# Designing a minibinder for an IS110-like transposase domain

How can a small helical protein grip a surface built largely from beta strands? It has to cover greasy side chains while leaving backbone groups and nearby charges with partners of their own. That is the problem posed by this site on a Paenibacillus protein containing a transposase IS110-like N-terminal domain.

The target sequence, which may be just one domain: MNSVIGLDISKEESHGQAFLERGKPYRGTFHFEHTREGLAKLLQVVQDVEHASCQRPMLILEATGHYQSSVVQFLEEHHYLYIVINPLISNRLRKTNLRKVKTDAADLSSG

The starting binder, 72 residues long: QPSAFEEFADFFSDNLSPEVADAITRKFLEKKKKLGKPPTISAAGLMALMKEGVEGGPEAVDLSKYEFEVLQ

A model of the two together, with the target as the first chain:
């Protein structure tokens, strides 16, 4: 069973949230700067999640620019799995969304 | 707040083997090498890749059918 860490990449810092089984949030949100000290903080969070889940988490980075470069290099150096998604890319393939769209995306309360 | 990560985490926890996750990541790294920068994909595209890997194993993961961009 896989844990996930979602990262919202900004210019000089990122915000994150870890999720354990069944998409349940693990602890609160965190942030880190794109510096050596900030990346060490990220590493501590990833290791805490790895210990809690008993497996290496996958990181999903949401970015619209190139600011993820130092984070990506860091994750590669530590052999963590990551994928970068861009919310601005349209999916023009034969299947553009989940066929069973029972997500209540309209049920996303702001808050 | 973003429920997209919750949806990914929910799918991951129930369905994705480590071998499939590794295959997806390795193929993204290979594409990064060819492009010189990390490729990016839509959230829907990533979900579709994961479902292909669950159904057909790591060998079924095929990035060629998806749209990617390279961020500046």
């Amino acid at each position: 069973m896989n844990s996930v860490i979602g990262l919202d990449i900004s210019k000089e810092e990122s915000h994150g949230q870890a999720f354990l089984e069944r998409g349940k949030p693990y602890r609160g949100t965190f942030h880190f700067e794109h510096t050596r000290e900030g990346l060490a903080k990220l590493l501590q969070v990833v290791q805490d999640v790895e210990h809690a889940s008993c497996q290496r988490p996958m990181l999903i980075l949401e970015a619209t620019g190139h600011y993820q470069s130092s984070v990506v290099q860091f994750l590669e150096e530590h052999h963590y799995l990551y994928i970068v998604i861009n919310p601005l890319i349209s999916n023009r393939l034969r299947k553009t969304n989940l066929r069973k769209v029972k997500t209540d995306a309209a049920d996303l309360s702001s808050g | 707040q973003p429920s997209a990560f919750e949806e990914f985490a929910d799918f991951f926890s129930d369905n994705l083997s480590p071998e499939v996750a590794d295959a997806i990541t390795r193929k993204f790294l290979e594409k990064k090498k060819k492009l010189g920068k990390p490729p990016t994909i839509s959230a829907a595209g990533l979900m579709a890749l994961m479902k292909e890997g669950v159904e057909g194993g790591p060998e079924a993961v095929d990035l060629s059918k998806y749209e990617f961009e390279v961020l500046q």

All structures and binding changes here are computed by a model, not measured. Each design makes one swap in the template, meaning the best binder so far.

## 1. What does proline do at position 41?

I41P weakens predicted binding. In the template, this binder loop residue forms backbone hydrogen bonds with the backbone of target V84 and N86. Proline has no amide hydrogen to donate, which could disrupt that pairing, but the model cannot place the variant reliably.

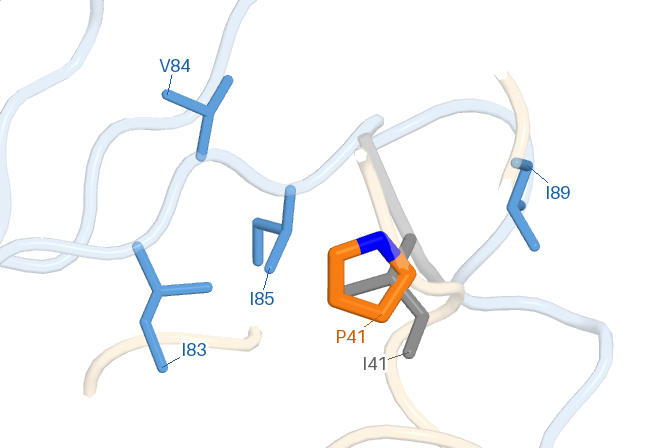
I41P near target I83, V84, I85 and I89, with the old side chain in gray, the new one in orange and target residues in blue. Only one of the repeated predictions is pictured each time, with dashes for its possible hydrogen bonds; only those that persist from model to model count as bonds in the text.

## 2. How does tryptophan fare in the same place?

With I41W, predicted affinity decreases sharply, and again the binding geometry is uncertain. Tryptophan keeps the amide hydrogen, so being able to pair with target V84 and N86 is apparently not enough. Side-chain shape probably matters too, and I41 stays.

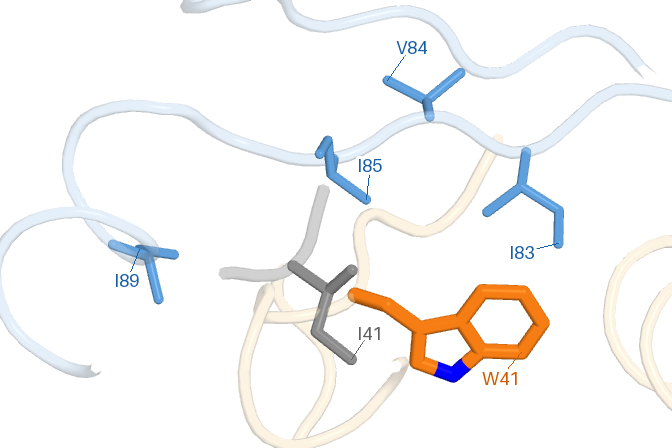
I41W beside target I83, V84, I85 and I89.

## 3. What if position 44 carries a charge?

A44E leaves predicted binding about the same. Neither alanine nor glutamate at this spot in the binder's third helix makes a lasting contact with the target, and the template keeps alanine.

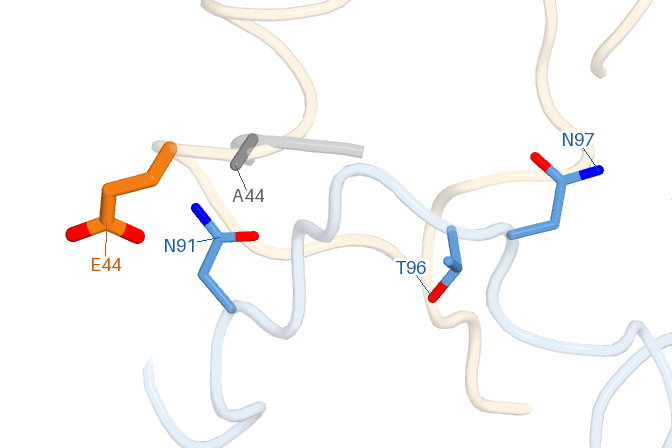
A44E with target N91, T96 and N97.

## 4. What comes of shortening residue 46?

Predicted affinity decreases with L46A. The leucine, also in the third helix, rests against target I83 and I85. Alanine probably covers less of this hydrophobic patch, though there is no dependable model of the new complex to confirm it. Leucine remains.

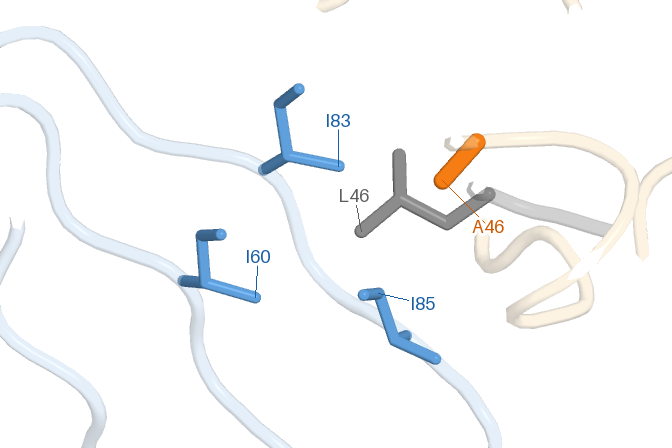
L46A near target I60, I83 and I85.

## 5. What happens when the charge at position 10 is reversed?

D10R makes predicted binding stronger and enters the template. The aspartate in the binder's first helix only grazes target R22 and G23. Arginine lies against target F19 and G23 and hydrogen bonds to the G23 backbone, a plausible use of its long stem and polar tip.

The whole binder also shifts. Its S13 gains a backbone hydrogen bond with target R22, its F5 trades target I60 for D8 and G16, and its F12 loses a backbone hydrogen bond to target N2. The benefit may therefore extend beyond arginine's own contacts.

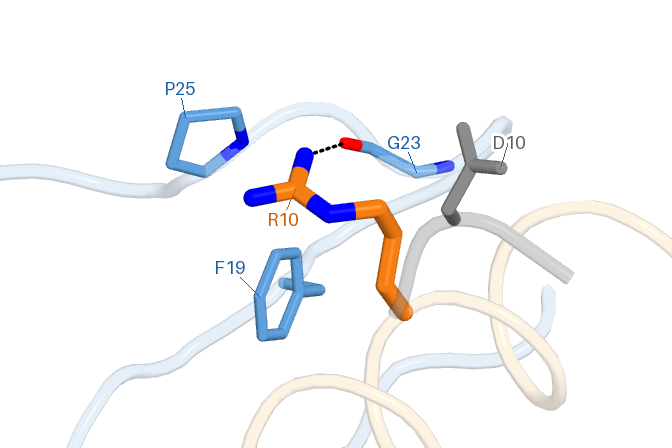
D10R with target F19, G23 and P25, the old binder overlaid on the new pose.

## 6. How does aspartate compare with leucine at position 16?

Predicted binding is weaker with L16D, so leucine stays. The backbone of this binder loop residue hydrogen bonds to target N2, whereas aspartate hardly reaches it. Other contacts go too, including the bond from binder R10 to target G23, suggesting that the loop helps seat the first helix.

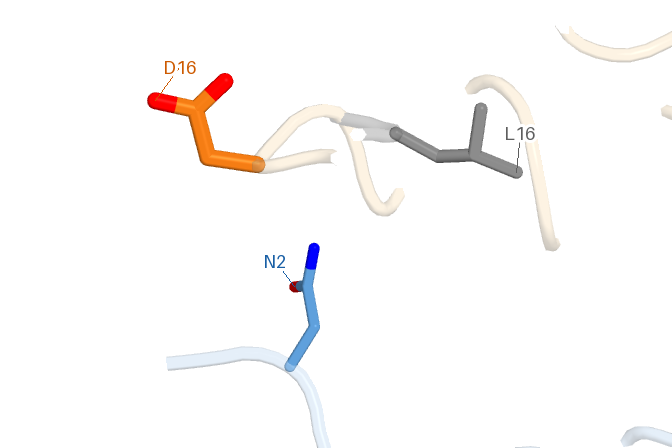
L16D beside target N2, with the old binder superimposed on the new pose.

## 7. Lysine or arginine at position 65?

K65R has little effect on predicted affinity and is not kept. In this binder loop, lysine brushes target R92, L93 and R94, and arginine makes similarly faint contact with the last two.

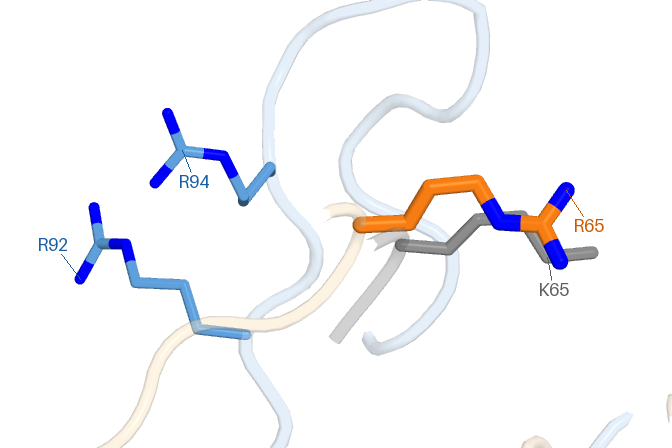
K65R near target R92 and R94.

## 8. What if position 5 gives up its ring?

Predicted affinity increases with F5A, which is carried forward. The phenylalanine in the first helix sits against target G6, L7, D8 and G16. Alanine retains G6 and L7 and adds target E62, to which its backbone hydrogen bonds, while binder E6 picks up target Q17. The smaller side chain may let the start of the helix approach the glutamate, a natural partner for exposed amide groups.

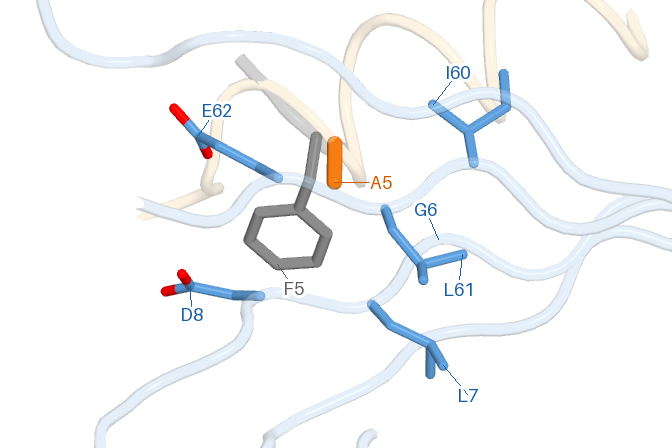
F5A among target G6, L7, D8, I60, L61 and E62, with the old binder laid over the new pose.

## 9. What does a neutral side chain do at position 32?

Predicted binding holds about steady with K32N. Lysine in the binder's second helix forms a salt bridge with target E76, while asparagine hydrogen bonds to target E76 and Y82. The two arrangements seem comparable, and the template retains lysine.

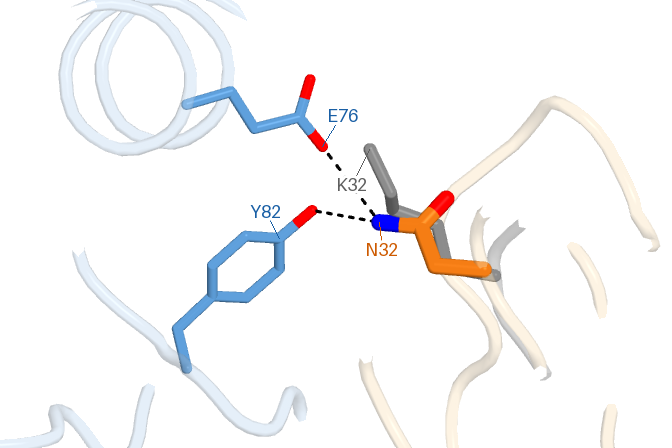
K32N with target E76 and Y82.

## 10. Does a hydroxyl matter at position 43?

A43S leaves predicted affinity essentially unchanged. From the third helix, both side chains only skim target I85 and S90, so the hydroxyl appears to find no useful partner. Alanine stays.

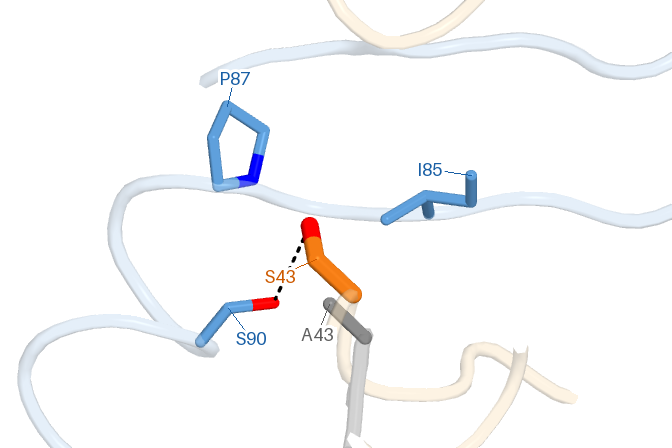
A43S near target I85, P87 and S90.

## 11. How does a larger ring fare at position 12?

F12W strengthens predicted binding and joins the template. Phenylalanine in the first helix already touches target V4, M58 and I60. Tryptophan keeps all three and reaches target I83 as well, probably burying more of the strands' hydrophobic face.

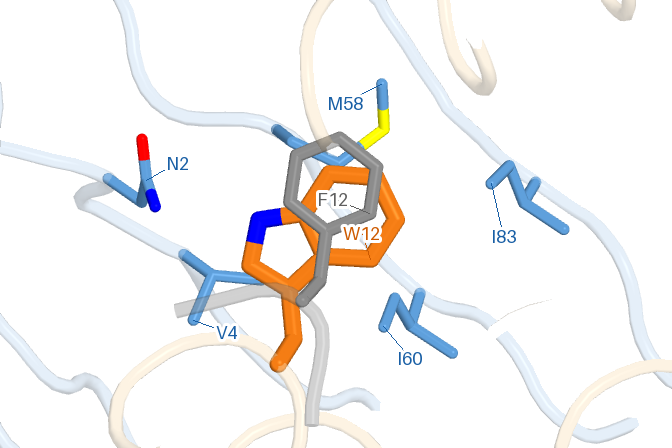
F12W among target N2, V4, M58, I60 and I83.

## 12. What about a longer acid at position 14?

With D14E, predicted binding is much as before. Aspartate in the first helix lies against target R22 and G23, and glutamate against R22 alone. Both put the same charge near that arginine, which may explain the tie. The swap is not adopted.

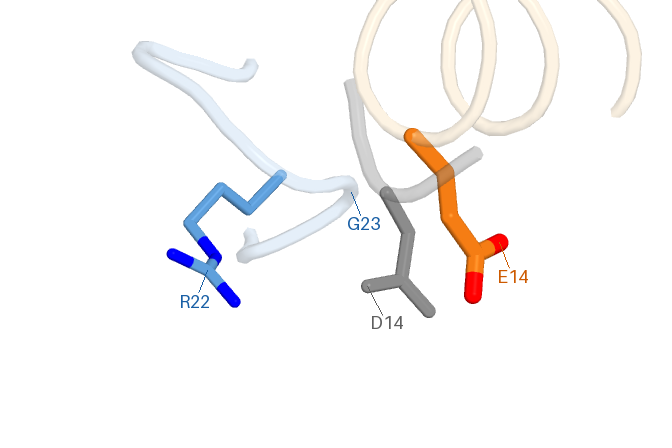
D14E beside target R22 and G23.

## 13. Arginine or lysine at position 26?

R26K makes no clear difference to predicted affinity. Neither residue engages the target consistently from this position in the second helix, and arginine remains.

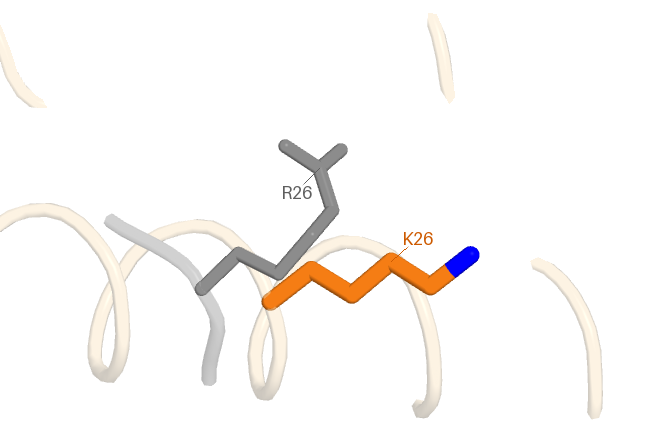
R26K, with no target residue close enough to draw.

## 14. What if position 65 turns negative?

Predicted binding stays about level with K65E, which is set aside. The lysine has no stable contact in the current template, and glutamate only grazes target R94 and N97. This loop position seems too loosely engaged for charge to count.

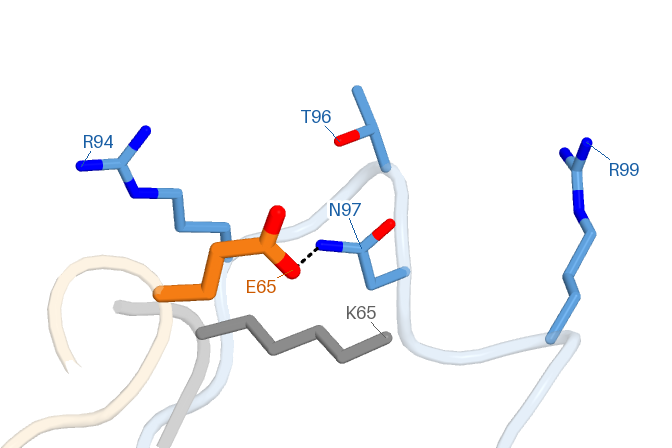
K65E near target R94, T96, N97 and R99.

## 15. How does valine compare with threonine at position 40?

T40V increases predicted affinity and becomes part of the template. The swap replaces a hydroxyl with a methyl next to binder I41. Threonine touches target V84, I85 and N86, and valine only V84 and N86, while binder L71 gains target V72. The local contacts do not explain the gain, although a nonpolar group may be easier to bury here.

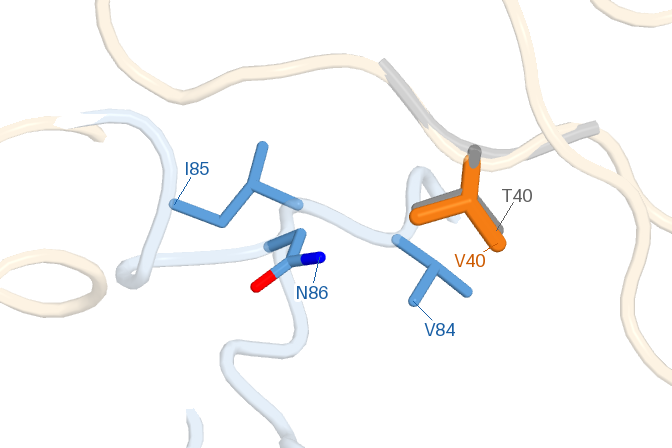
T40V with target V84, I85 and N86, the old binder overlaid on the new pose.

## 16. Does branching matter at position 24?

Predicted affinity is about the same with I24L, so isoleucine stays. This second-helix position loses its faint contact with target I83. Elsewhere, binder A21 gains target N2 and binder L29 loses target L81, changes that may offset each other.

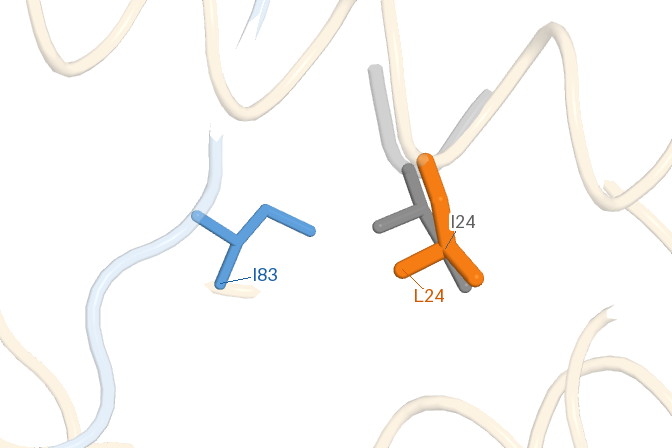
I24L near target I83.

## 17. What does arginine do at position 46?

L46R makes predicted binding much weaker and is not kept. Of leucine's two target partners, arginine holds I85 but loses I83, and it hydrogen bonds to the backbone of target N86. The binder shifts, gaining some contacts but losing those from its S17 to target N2 and its L71 to target V72. Together with L46A, this suggests that the patch needs a side chain that is both sizeable and nonpolar.

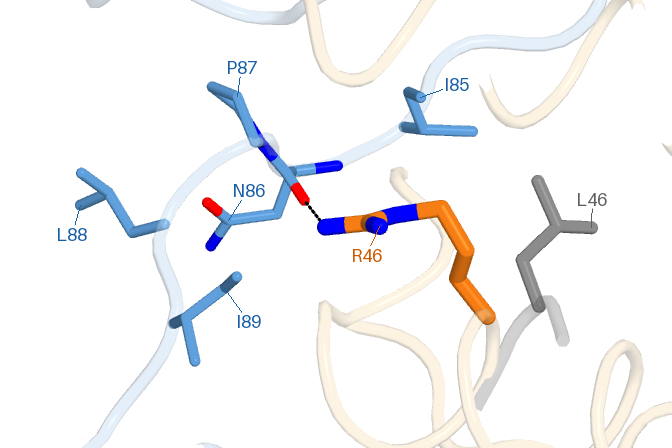
L46R beside target I85, N86, P87, L88 and I89, with the old binder superimposed on the new pose.

## The highest-ranked design

The best variant in the series combines F5A, D10R, F12W and T40V. Its predicted binding is much stronger than that of the starting binder, and its interface is modelled with confidence.

Its sequence: QPSAAEEFARFWSDNLSPEVADAITRKFLEKKKKLGKPPVISAAGLMALMKEGVEGGPEAVDLSKYEFEVLQ

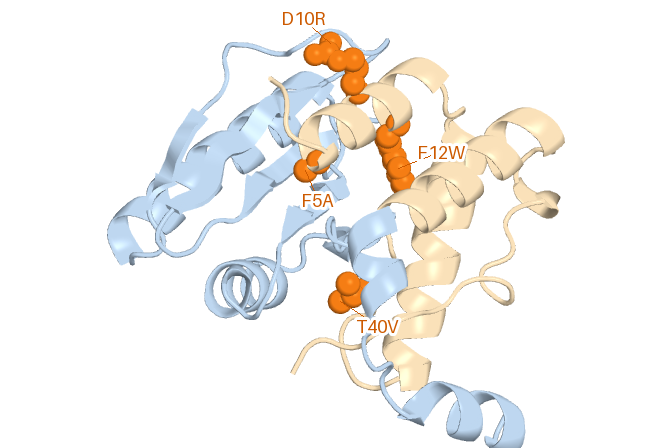
The final complex, with the target in pale blue, the binder in pale orange and side chains that differ from the start as orange spheres.

## What this target wants from a binder

The predictions favor hydrophobic cover for target V4, M58, I60, I83 and I85, supplied by aromatic residues at binder positions 8 and 12 and leucine at 46. In the first helix, they prefer tryptophan at 12, a small residue at 5 whose backbone meets target E62, and arginine at 10 reaching target F19 and G23.

They also favor valine at binder position 40 and isoleucine at 41, whose backbone pairs with target V84 and N86. Either lysine or asparagine at 32 can partner target E76, and binder positions 14, 24, 26, 43, 44 and 65 tolerate the swaps tried.

The binder changes to avoid, according to the model, are proline or tryptophan at 41, aspartate at 16, and a very small or positively charged side chain at 46.